The target is a Rieske domain-containing protein from Pseudomonadota.

Target sequence: MSFERGIVLAQLDALQDPGALVVVPHPDEPFASILLTRKGDRIAAFRNKCPHAGYPLQRSDGRVMVQEGRYIVCAAHGASFGIEDGRCAGGPCNNGDALERIAIVVRDGVVRVA

Starting antibody Fv, with heavy (H:) and light (L:) chains each numbered sequentially: VH: QVQLQHSGGGLEQPGGSLRISCAASGFTISNVYMSWVRQAPGKGLQWVSTIDTGNGNTHYADSVRGRFTVSRDTSKNMVYLQMNSLRVEDTALYYCVKWDYYDIFWGQGTLVTVSS VL: DIQMTQSPATLSVSPGETVTLSCRASQSIDRFLAWYRHKAGQAPMILVSGASNRASGAPARFSGSGYGTEFTLTITSLQSEDFAVYYCLQRKKVSLTFGQGTKVEVK

The two are predicted to dock like this:
């Protein structure tokens, strides 16, 4: 499912640095979610779907595990992905797996789908 | 173990108001969806409302929008449905439903009867 | 809204038989399909979630399959408590929608 250009995903200051945040752009579709990541000036967005088994990456409390300020760790089975590029960095990842990137723009402190 | 305990059902007149409640145990209403679903006599199930307990966002079926309000009290682990301007067609067994990405659980239901 | 259509409306079968129930969605709901059994006067009992994941506490004789718009529930070796109405529901959207039900009754 693609997301409409211009949809507001988050205020930039809601994102810890380094950090990650799961957002739901269409409130009526609870499982069509986006993973936002931040490290310094680098903001990235990915479809919140672990390539290993298709599960959402956040813990049951809604928080995303960030290891060493460098890796997003999938709560389901422990696969890890680079916080900036979403590329598999360890755990049960296969075939050069990566999180699916979503194009974004950051303007005036607001993160939007590009 | 998830349990959903209903209360507050009963008999009301058309145009009246009633609040029904759902007490959750075995989980905290902090990152789940809670829905009200009703079944009128001899009919199938009909979705009424959903609240995202994480952020408080609410959603309503067209047939109840403007008349019903779903809310939560996280300190008491409770979900409520305030039903105003009741109509005879609101007569149903009302179920509280807990769900998230993985699971769905149903309460036992509470009967609301609206008759003139 | 996403419409859910079940078939057949009624099955007349004997205990011990194997049956398959069908559910069709008007648009893709991915795997966000659940099956439940509902007996009058009781809470609905969830049997399968995520299209194919048998719910905790659901008997092993229940299995689900499907993805997208077409889904099935299979019940092997029907027991006396299985004569009830079965519903599918989608939860891809917060506005939950339900099939009209399949009644499984004793022949």
């Amino acid at each position: 499912m693609s997301f409409e250009r211009g949809i507001v995903l988050a205020q930039l200051d809601a994102l810890q640095d380094p950090g990650a945040l799961v957002v739901v752009p269409h409130p009526d579709e609870p499982f069509a979610s986006i993973l936002l990541t931040r490290k310094g000036d680098r903001i990235a967005a990915f479809r919140n779907k672990c390539p290993h088994a298709g599960y959402p990456l956040q813990r049951s409390d809604g928080r995303v595990m960030v290891q060493e300020g460098r890796y997003i760790v999938c709560a389901a089975h422990g696969a890890s992905f680079g916080i900036e590029d979403g590329r598999c960095a360890g755990g049960p990842c296969n075939n050069g797996d990566a999180l699916e990137r979503i194009a974004i723009v950051v303007r005036d402190g607001v993160v939007r789908v590009a | 173990q998830v349990q959903l305990q209903h209360s507050g059902g009963g008999l009301e007149q058309p145009g009246g108001s009633l609040r029904i409640s759902c007490a959750a145990s075995g989980f905290t209403i902090s990152n789940v969806y809670m829905s009200w679903v009703r079944q009128a006599p001899g009919k199938g199930l009909q979705w009424v409302s959903t609240i995202d307990t994480g952020n408080g966002n609410t959603h309503y079926a067209d047939s109840v929008r403007g008349r019903f309000t779903v809310s939560r009290d996280t300190s008491k682990n409770m979900v409520y449905l305030q039903m105003n301007s009741l109509r005879v067609e609101d007569t149903a067994l009302y179920y509280c439903v807990k769900w998230d990405y993985y699971d769905i659980f149903w309460g036992q239901g509470t009967l609301v009867t609206v008759s003139s | 809204d996403i419409q859910m259509t079940q078939s057949p409306a009624t099955l007349s079968v004997s205990p011990g038989e194997t049956v398959t129930l069908s559910c069709r969605a008007s648009q893709s709901i991915d795997r966000f399909l659940a099956w439940y059994r509902h007996k009058a006067g009781q809470a609905p009992m969830i049997l399968v979630s995520g299209a194919s994941n048998r719910a905790s506490g659901a008997p092993a004789r229940f299995s689900g399959s499907g993805y997208g718009t077409e889904f099935t529930l299979t019940i092997t070796s029907l027991q006396s408590e299985d004569f009830a109405v079965y519903y599918c529901l989608q939860r891809k959207k917060v506005s939950l929608t339900f099939g009209q039900g399949t009644k499984v009754e004793v022949k």

Every structure and binding effect described here is computed, not measured.

The first mutant has glutamine in place of L:Arg31 in CDR-L1 and tyrosine in place of L:Arg91 in CDR-L3. L:Arg31 hydrogen-bonds to the backbone of target Gly54, while L:Arg91 only grazes target Pro30 and Phe31. With this pair, predicted binding goes up. The glutamine makes no lasting contact, but the tyrosine settles against target Phe31. An aromatic ring probably suits that nonpolar neighbor better than a charged group does, though the two effects cannot be separated. Both replacements are kept, and this mutant becomes the template, the best design so far, on which the next is built and against which it is judged.

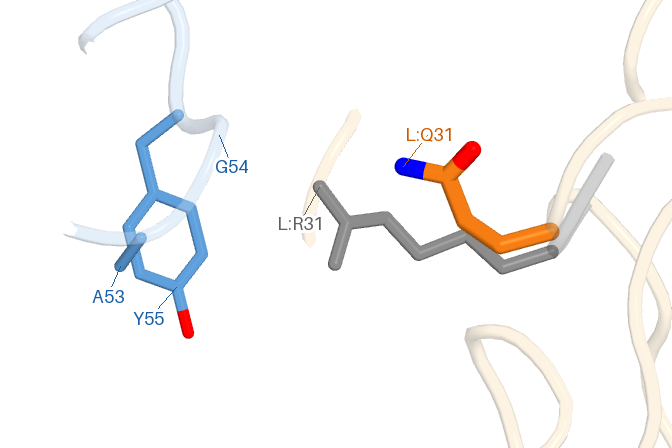
Glutamine in place of L:Arg31 near target Ala53, Gly54 and Tyr55, with the old side chain gray, the new one orange and the target residues blue. Each close-up shows one of several predicted models, with close polar atoms joined by dashes; a bond that most other predictions lack is treated as absent in the text.

The second mutant has aspartate in place of H:Asn31, a CDR-H1 residue that hydrogen-bonds to the backbone of target Ser60 and rests against target Asp61 and Gly62. Binding to the target drops in the model, so asparagine stays. The aspartate still touches target Asp61, and its hydrogen bond goes to the backbone of target Gly62. Since the two side chains are similar in shape, the likely cost is a negative charge set beside an acidic target residue.

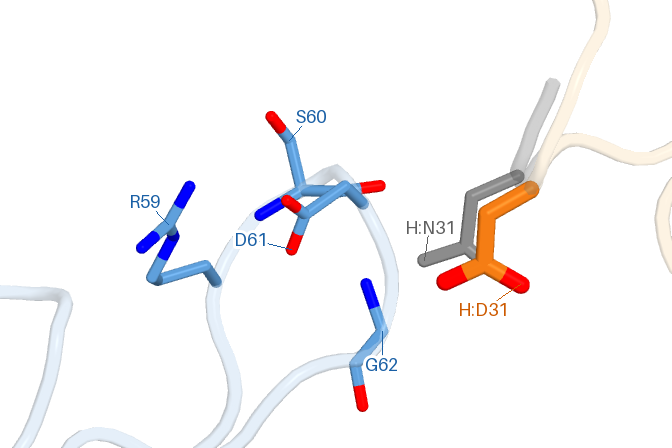
Aspartate in place of H:Asn31, beside target Ser60, Asp61 and Gly62.

The third mutant combines histidine in place of the same H:Asn31 with serine in place of H:Trp99, which lies in CDR-H3 against target Pro30 and Phe31. This pair seems strongly unfavorable to predicted binding and is dropped. The histidine bonds to the backbone of target Asp61, but the serine scarcely reaches target Phe31. Elsewhere, H:Tyr101 loses target Tyr55, while L:Lys93 gains a salt bridge to target Asp28. Removing the broad indole surface is a plausible cause, although this mutant does not isolate it.

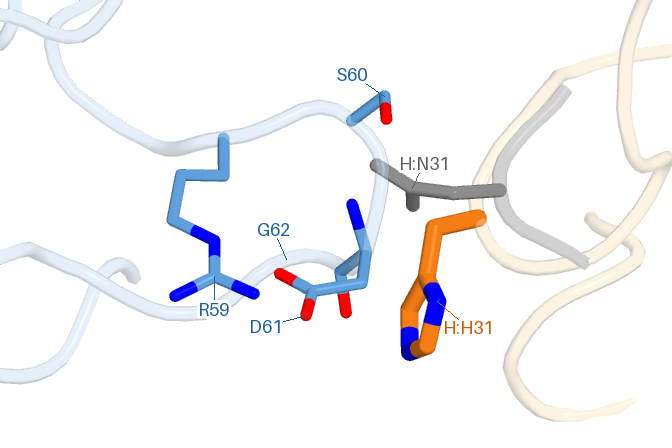
Histidine in place of H:Asn31, beside target Arg59 through Gly62.

Next comes glutamine in place of H:Asn57, a CDR-H2 residue with no stable hold on the target. The replacement is neutral for predicted binding, and the template is unchanged. The longer side chain reaches target Pro27, but that contact apparently adds little.

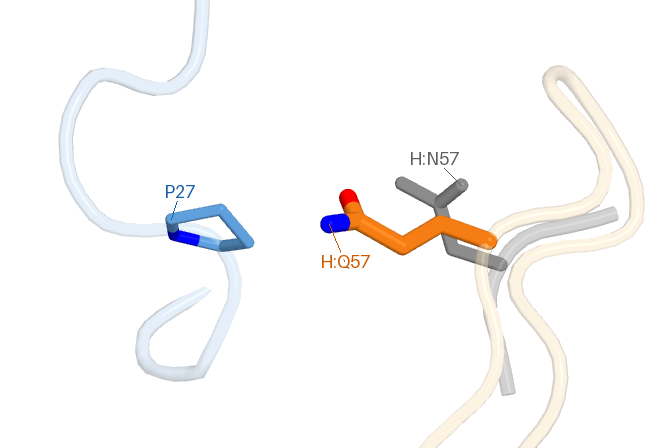
Glutamine in place of H:Asn57, near target Pro27.

The fifth mutant has glutamate in place of L:Tyr91, whose ring meets target Phe31. Here predicted binding goes down sharply, so tyrosine is retained. Glutamate still touches target Phe31, but contacts shift across the site: some appear on the light chain, while H:His59 leaves target Pro27 and H:Tyr101 loses its bond to target Gly54. A carboxylate probably sheds water at high cost beside a phenyl ring that offers it no polar partner.

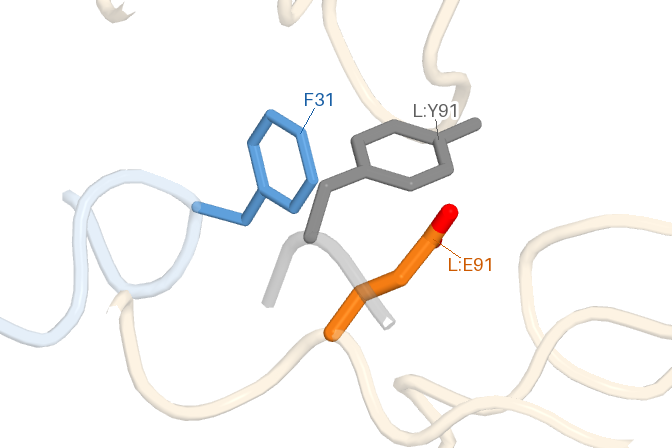
Glutamate in place of L:Tyr91, beside target Phe31.

The sixth mutant has proline in place of H:Tyr101 in CDR-H3 and tyrosine in place of L:Phe32 in CDR-L1. Both original rings touch target Phe31, and H:Tyr101 also meets target Tyr55 and Pro56 and bonds to the backbone of target Gly54. Modelled binding falls steeply, and neither replacement is kept. Proline retains target Phe31 and Pro56 but loses the other two partners. The new tyrosine stays on target Phe31, and L:Asn53 gains a hydrogen bond to target Tyr55. Proline's smaller surface and constrained backbone may both contribute to the loss.

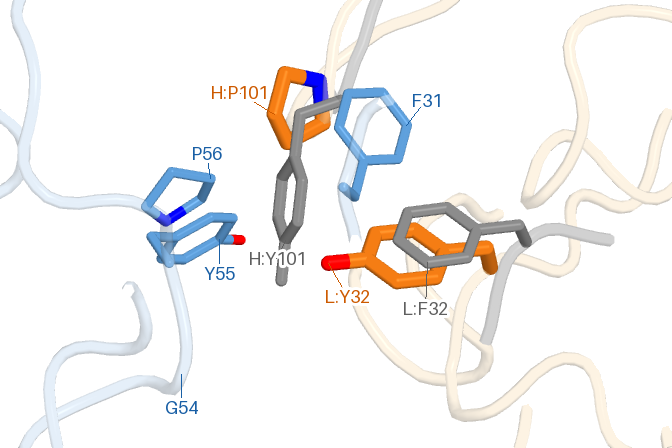
Proline in place of H:Tyr101 and tyrosine in place of L:Phe32, with target Phe31, Tyr55 and Pro56.

The seventh mutant isolates tyrosine in place of L:Phe32, next to target Phe31. Placed in the template alone, it appears unfavorable to predicted binding and is set aside. The ring contact survives, while H:Asn31 loses its bond to target Ser60. The added hydroxyl may be poorly accommodated, but the local contacts do not show why. The milder loss suggests that proline added to the damage in the previous mutant.

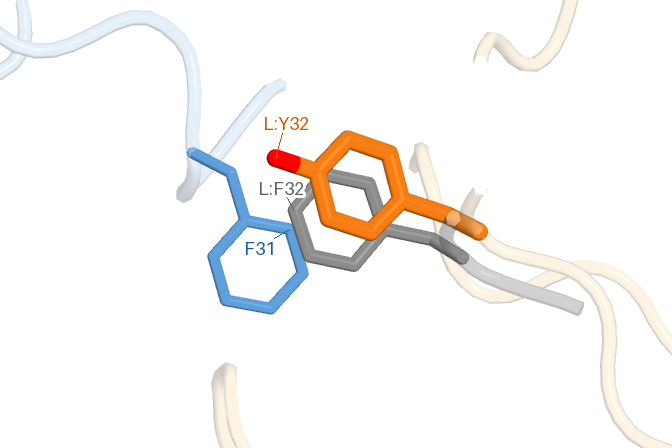
Tyrosine in place of L:Phe32, beside target Phe31.

The eighth mutant has aspartate in place of H:Tyr33, which leans on target Pro30 from CDR-H1, and asparagine in place of H:Asp100, which brushes target Phe31 from CDR-H3. The pair is highly unfavorable for predicted binding and is discarded. The complex cannot be modelled reliably, so the new contacts are unknown. Aromatic rings stack well on proline, and losing that arrangement is one possible explanation.

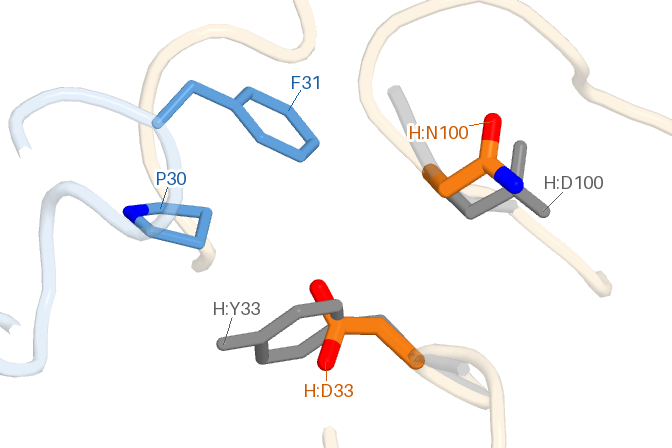
Aspartate in place of H:Tyr33 and asparagine in place of H:Asp100, overlaid on the template's pose near target Pro30 and Phe31.

Now consider arginine in place of H:Tyr102, a CDR-H3 residue lying against target Tyr55. Predicted binding goes down, and the template keeps its tyrosine. Arginine touches the same target residue, so the contacts alone do not explain the result. Two aromatic rings may simply fit together better than a ring and a flexible, charged chain.

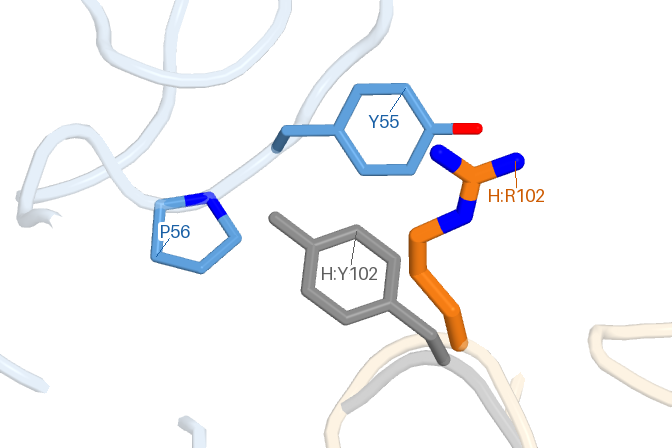
Arginine in place of H:Tyr102, near target Tyr55 and Pro56.

The tenth mutant has phenylalanine in place of H:Tyr101, which spans target Phe31, Tyr55 and Pro56 and bonds to the backbone of target Gly54. Binding to the target rises in the model, and the replacement joins the template. The ring keeps its partners while the hydrogen bond disappears. This position probably depends on nonpolar contact, with the hydroxyl costing more to remove from water than its bond repays.

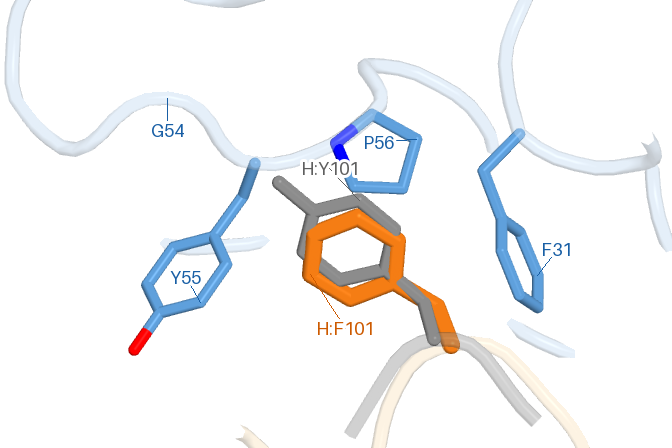
Phenylalanine in place of H:Tyr101, among target Phe31, Gly54, Tyr55 and Pro56.

The eleventh mutant pairs histidine in place of H:Asn31, which contacts target Ser60 and Asp61, with valine in place of L:Lys92, a CDR-L3 residue skimming target Asp28 through Phe31. The pair seems inconsequential for predicted binding and is not adopted. Histidine bonds to the backbone of target Asp61, and valine remains as loosely engaged as lysine. Unless opposing effects cancel, histidine is tolerated, which points to the loss of H:Trp99 as the third mutant's main problem.

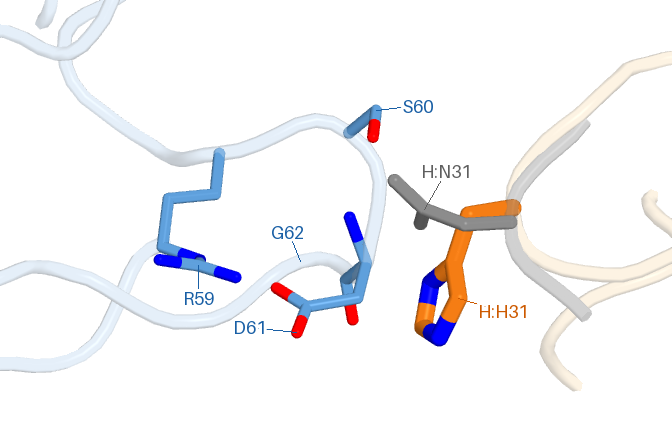
Histidine in place of H:Asn31, near target Ser60, Asp61 and Gly62.

The twelfth mutant has leucine in place of L:Phe32, which touches target Phe31, and tryptophan in place of L:Lys92, which only skirts the same target loop. The combination is favorable for predicted binding, and both replacements enter the template. Leucine keeps the contact with target Phe31, and tryptophan covers target Phe31 and Ala32 as L:Tyr91 draws back. Polar contacts also appear: target Lys49 forms a salt bridge with L:Asp30 and a hydrogen bond with framework residue L:Tyr67, and L:Gln31 bonds to the backbone of target Ala53. The smaller leucine may make room for the indole, but the credit belongs to the pair.

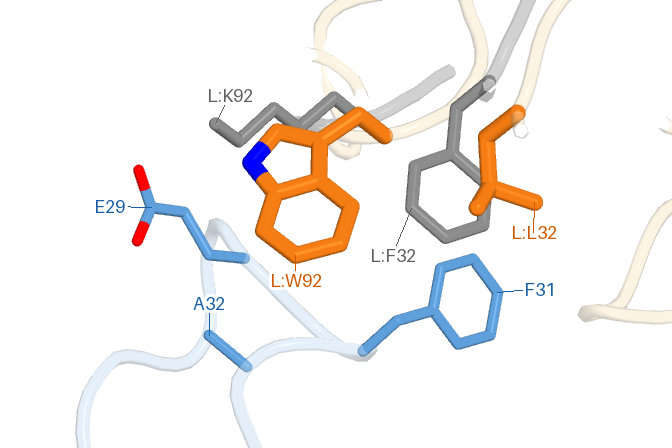
Tryptophan in place of L:Lys92 and leucine in place of L:Phe32, with target Glu29, Phe31 and Ala32.

The next replacement is tryptophan in place of L:Leu32, beside target Phe31. Predicted binding stays put, so leucine remains. The indole reaches target Tyr55 as well, and L:Gln31 and L:Asn53 gain hydrogen bonds. However, H:Trp99 loses target Phe31 and H:Phe101 loses target Tyr55, so the light chain's gains may be offset on the heavy chain.

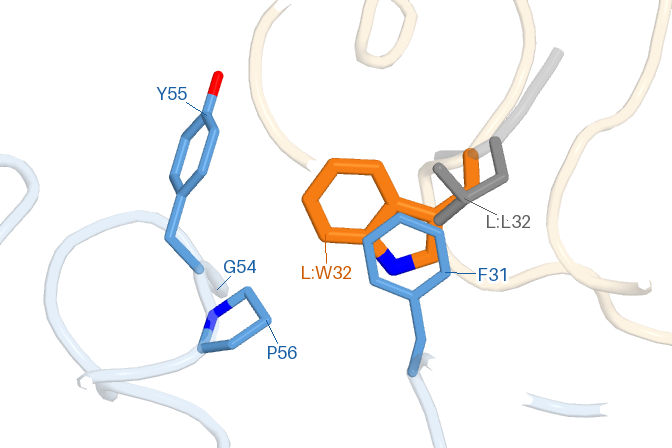
Tryptophan in place of L:Leu32, near target Phe31 and Tyr55.

The fourteenth mutant has phenylalanine in place of H:Trp99, which covers target Pro30 and Phe31, and proline in place of L:Tyr91, now only lightly touching target Phe31. Modelled binding drops, and the template stands. The smaller ring holds target Phe31 but misses target Pro30, while the proline makes little contact. H:Tyr33 and H:Tyr102 pick up contacts, but L:Gln31 loses its bond to target Ala53. Either reduced ring coverage or a strained CDR-L3 could be responsible.

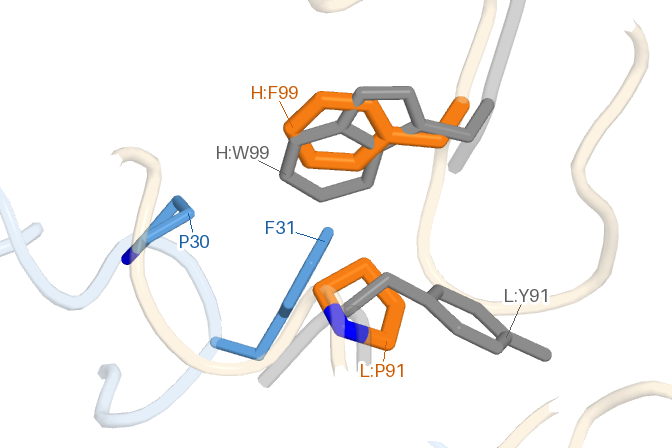
Phenylalanine in place of H:Trp99 and proline in place of L:Tyr91, with target Pro30 and Phe31.

The fifteenth mutant puts arginine in place of both H:Asp100, at the edge of target Phe31, and L:Gln31, bonded to the backbone of target Ala53. Together they appear very unfavorable to predicted binding and are rejected. H:Arg100 bonds to the backbones of target Arg59 and Ser60. L:Arg31 keeps the bond to target Ala53 but sits close to target Lys49, and H:Phe101 loses target Tyr55. Repulsion between positive charges and disturbed ring contacts may outweigh the new hydrogen bonds.

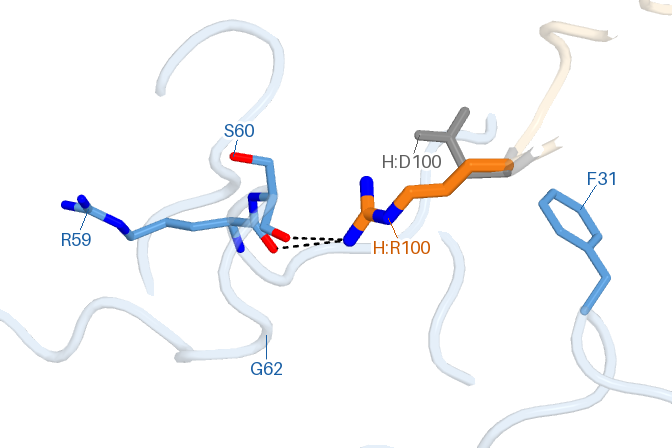
Arginine in place of H:Asp100, with target Phe31, Arg59 and Ser60.

The sixteenth mutant puts lysine in place of both L:Gln31, the partner of target Ala53, and L:Trp92, which lies over target Phe31 and Ala32. Predicted binding goes far down, and neither is carried forward. L:Lys31 preserves the backbone bond, but L:Lys92 hardly engages the target. Although L:Tyr91 returns to target Phe31, the salt bridge from L:Asp30 to target Lys49 breaks. The missing indole and a positive charge near target Lys49 are both plausible causes.

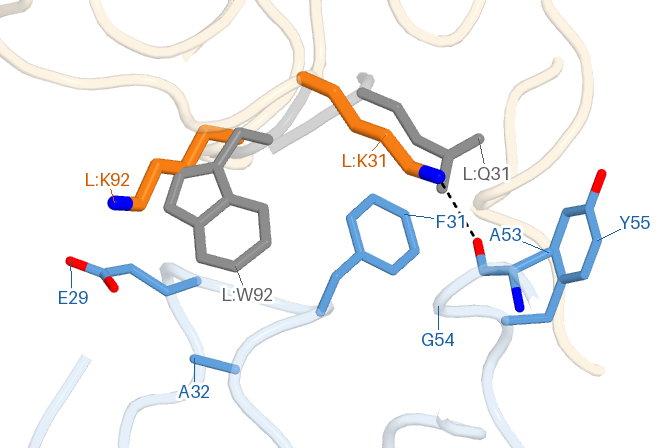
Lysine in place of L:Trp92 and L:Gln31, with target Phe31, Ala32 and Ala53.

The seventeenth mutant has glycine in place of H:Phe101, which meets target Phe31, Tyr55 and Pro56, and phenylalanine in place of H:Tyr102, which meets target Tyr55. Binding drops heavily in the model, leaving the template as it is. H:Phe102 maintains its contact, but glycine retains only a glancing touch on target Phe31. H:Asn31 and H:His59 also let go of target Asp61 and Pro27, respectively. The gap left by the H:Phe101 ring is the likelier cause.

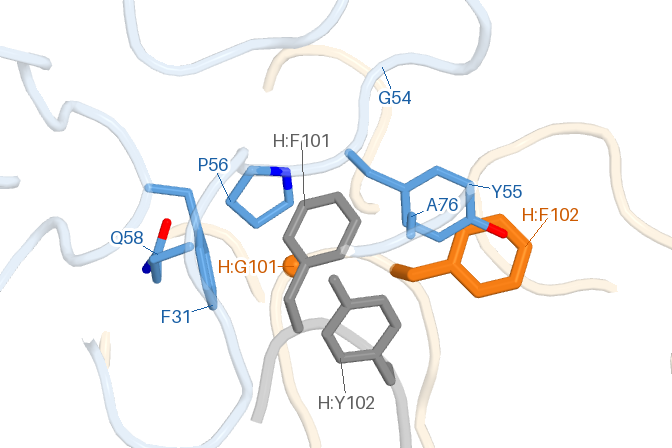
Glycine in place of H:Phe101 and phenylalanine in place of H:Tyr102, with target Phe31, Tyr55 and Pro56.

The eighteenth mutant has proline in place of that same H:Phe101 and asparagine in place of L:Gln31, which bonds to target Ala53. The pair is strongly unfavorable for predicted binding and is not kept. Proline again touches target Phe31 and Pro56 without reaching target Tyr55, and the shorter amide finds no consistent partner. L:Asp30 switches its salt bridge from target Lys49 to target Arg47. Lost reach at either position may underlie the result.

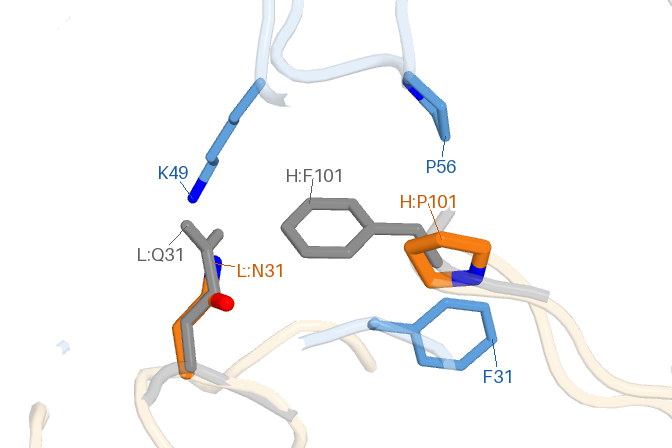
Proline in place of H:Phe101 and asparagine in place of L:Gln31, with the template overlaid on the new pose near target Phe31, Lys49 and Pro56.

The best design overall is the twelfth mutant, which differs from the start by carrying H:Phe101, L:Gln31, L:Leu32, L:Tyr91 and L:Trp92. It is predicted to bind far better than the starting Fv, and its interface is modelled with confidence.

Final sequence: VH: QVQLQHSGGGLEQPGGSLRISCAASGFTISNVYMSWVRQAPGKGLQWVSTIDTGNGNTHYADSVRGRFTVSRDTSKNMVYLQMNSLRVEDTALYYCVKWDFYDIFWGQGTLVTVSS VL: DIQMTQSPATLSVSPGETVTLSCRASQSIDQLLAWYRHKAGQAPMILVSGASNRASGAPARFSGSGYGTEFTLTITSLQSEDFAVYYCLQYWKVSLTFGQGTKVEVK

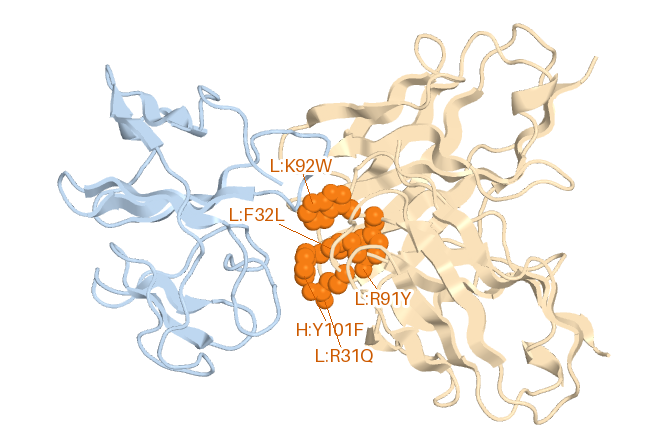
The final complex, with the target pale blue, the binder pale orange and the side chains that differ from the start as orange spheres.

Against this target, the predictions favor large nonpolar side chains around the loop residues Pro30, Phe31, Tyr55 and Pro56. The heavy chain supplies H:Tyr33, H:Trp99, H:Phe101 and H:Tyr102. Single replacements favor phenylalanine over tyrosine at H:101 and tyrosine over arginine at H:102, while the evidence for the other two comes from paired changes. On the light chain, the predictions favor L:Tyr91 and the combination of L:Trp92 with leucine or tryptophan at L:32.

Around this core, they favor uncharged polar residues that reach the target backbone, namely H:Asn31 and L:Gln31. The modelled interface also includes L:Asp30 and L:Tyr67 at target Lys49, H:His59 at target Pro27, and L:Lys93 and L:Val94 along target Asp28 to Pro30, although none of these is varied here.

The predictions argue against acidic residues at H:31 and L:91, tyrosine at L:32 and, on evidence from pairs, positive charge at L:31 or small residues in place of the central rings. Good coverage of the target's nonpolar loops appears a better guide than added hydrogen bonds alone.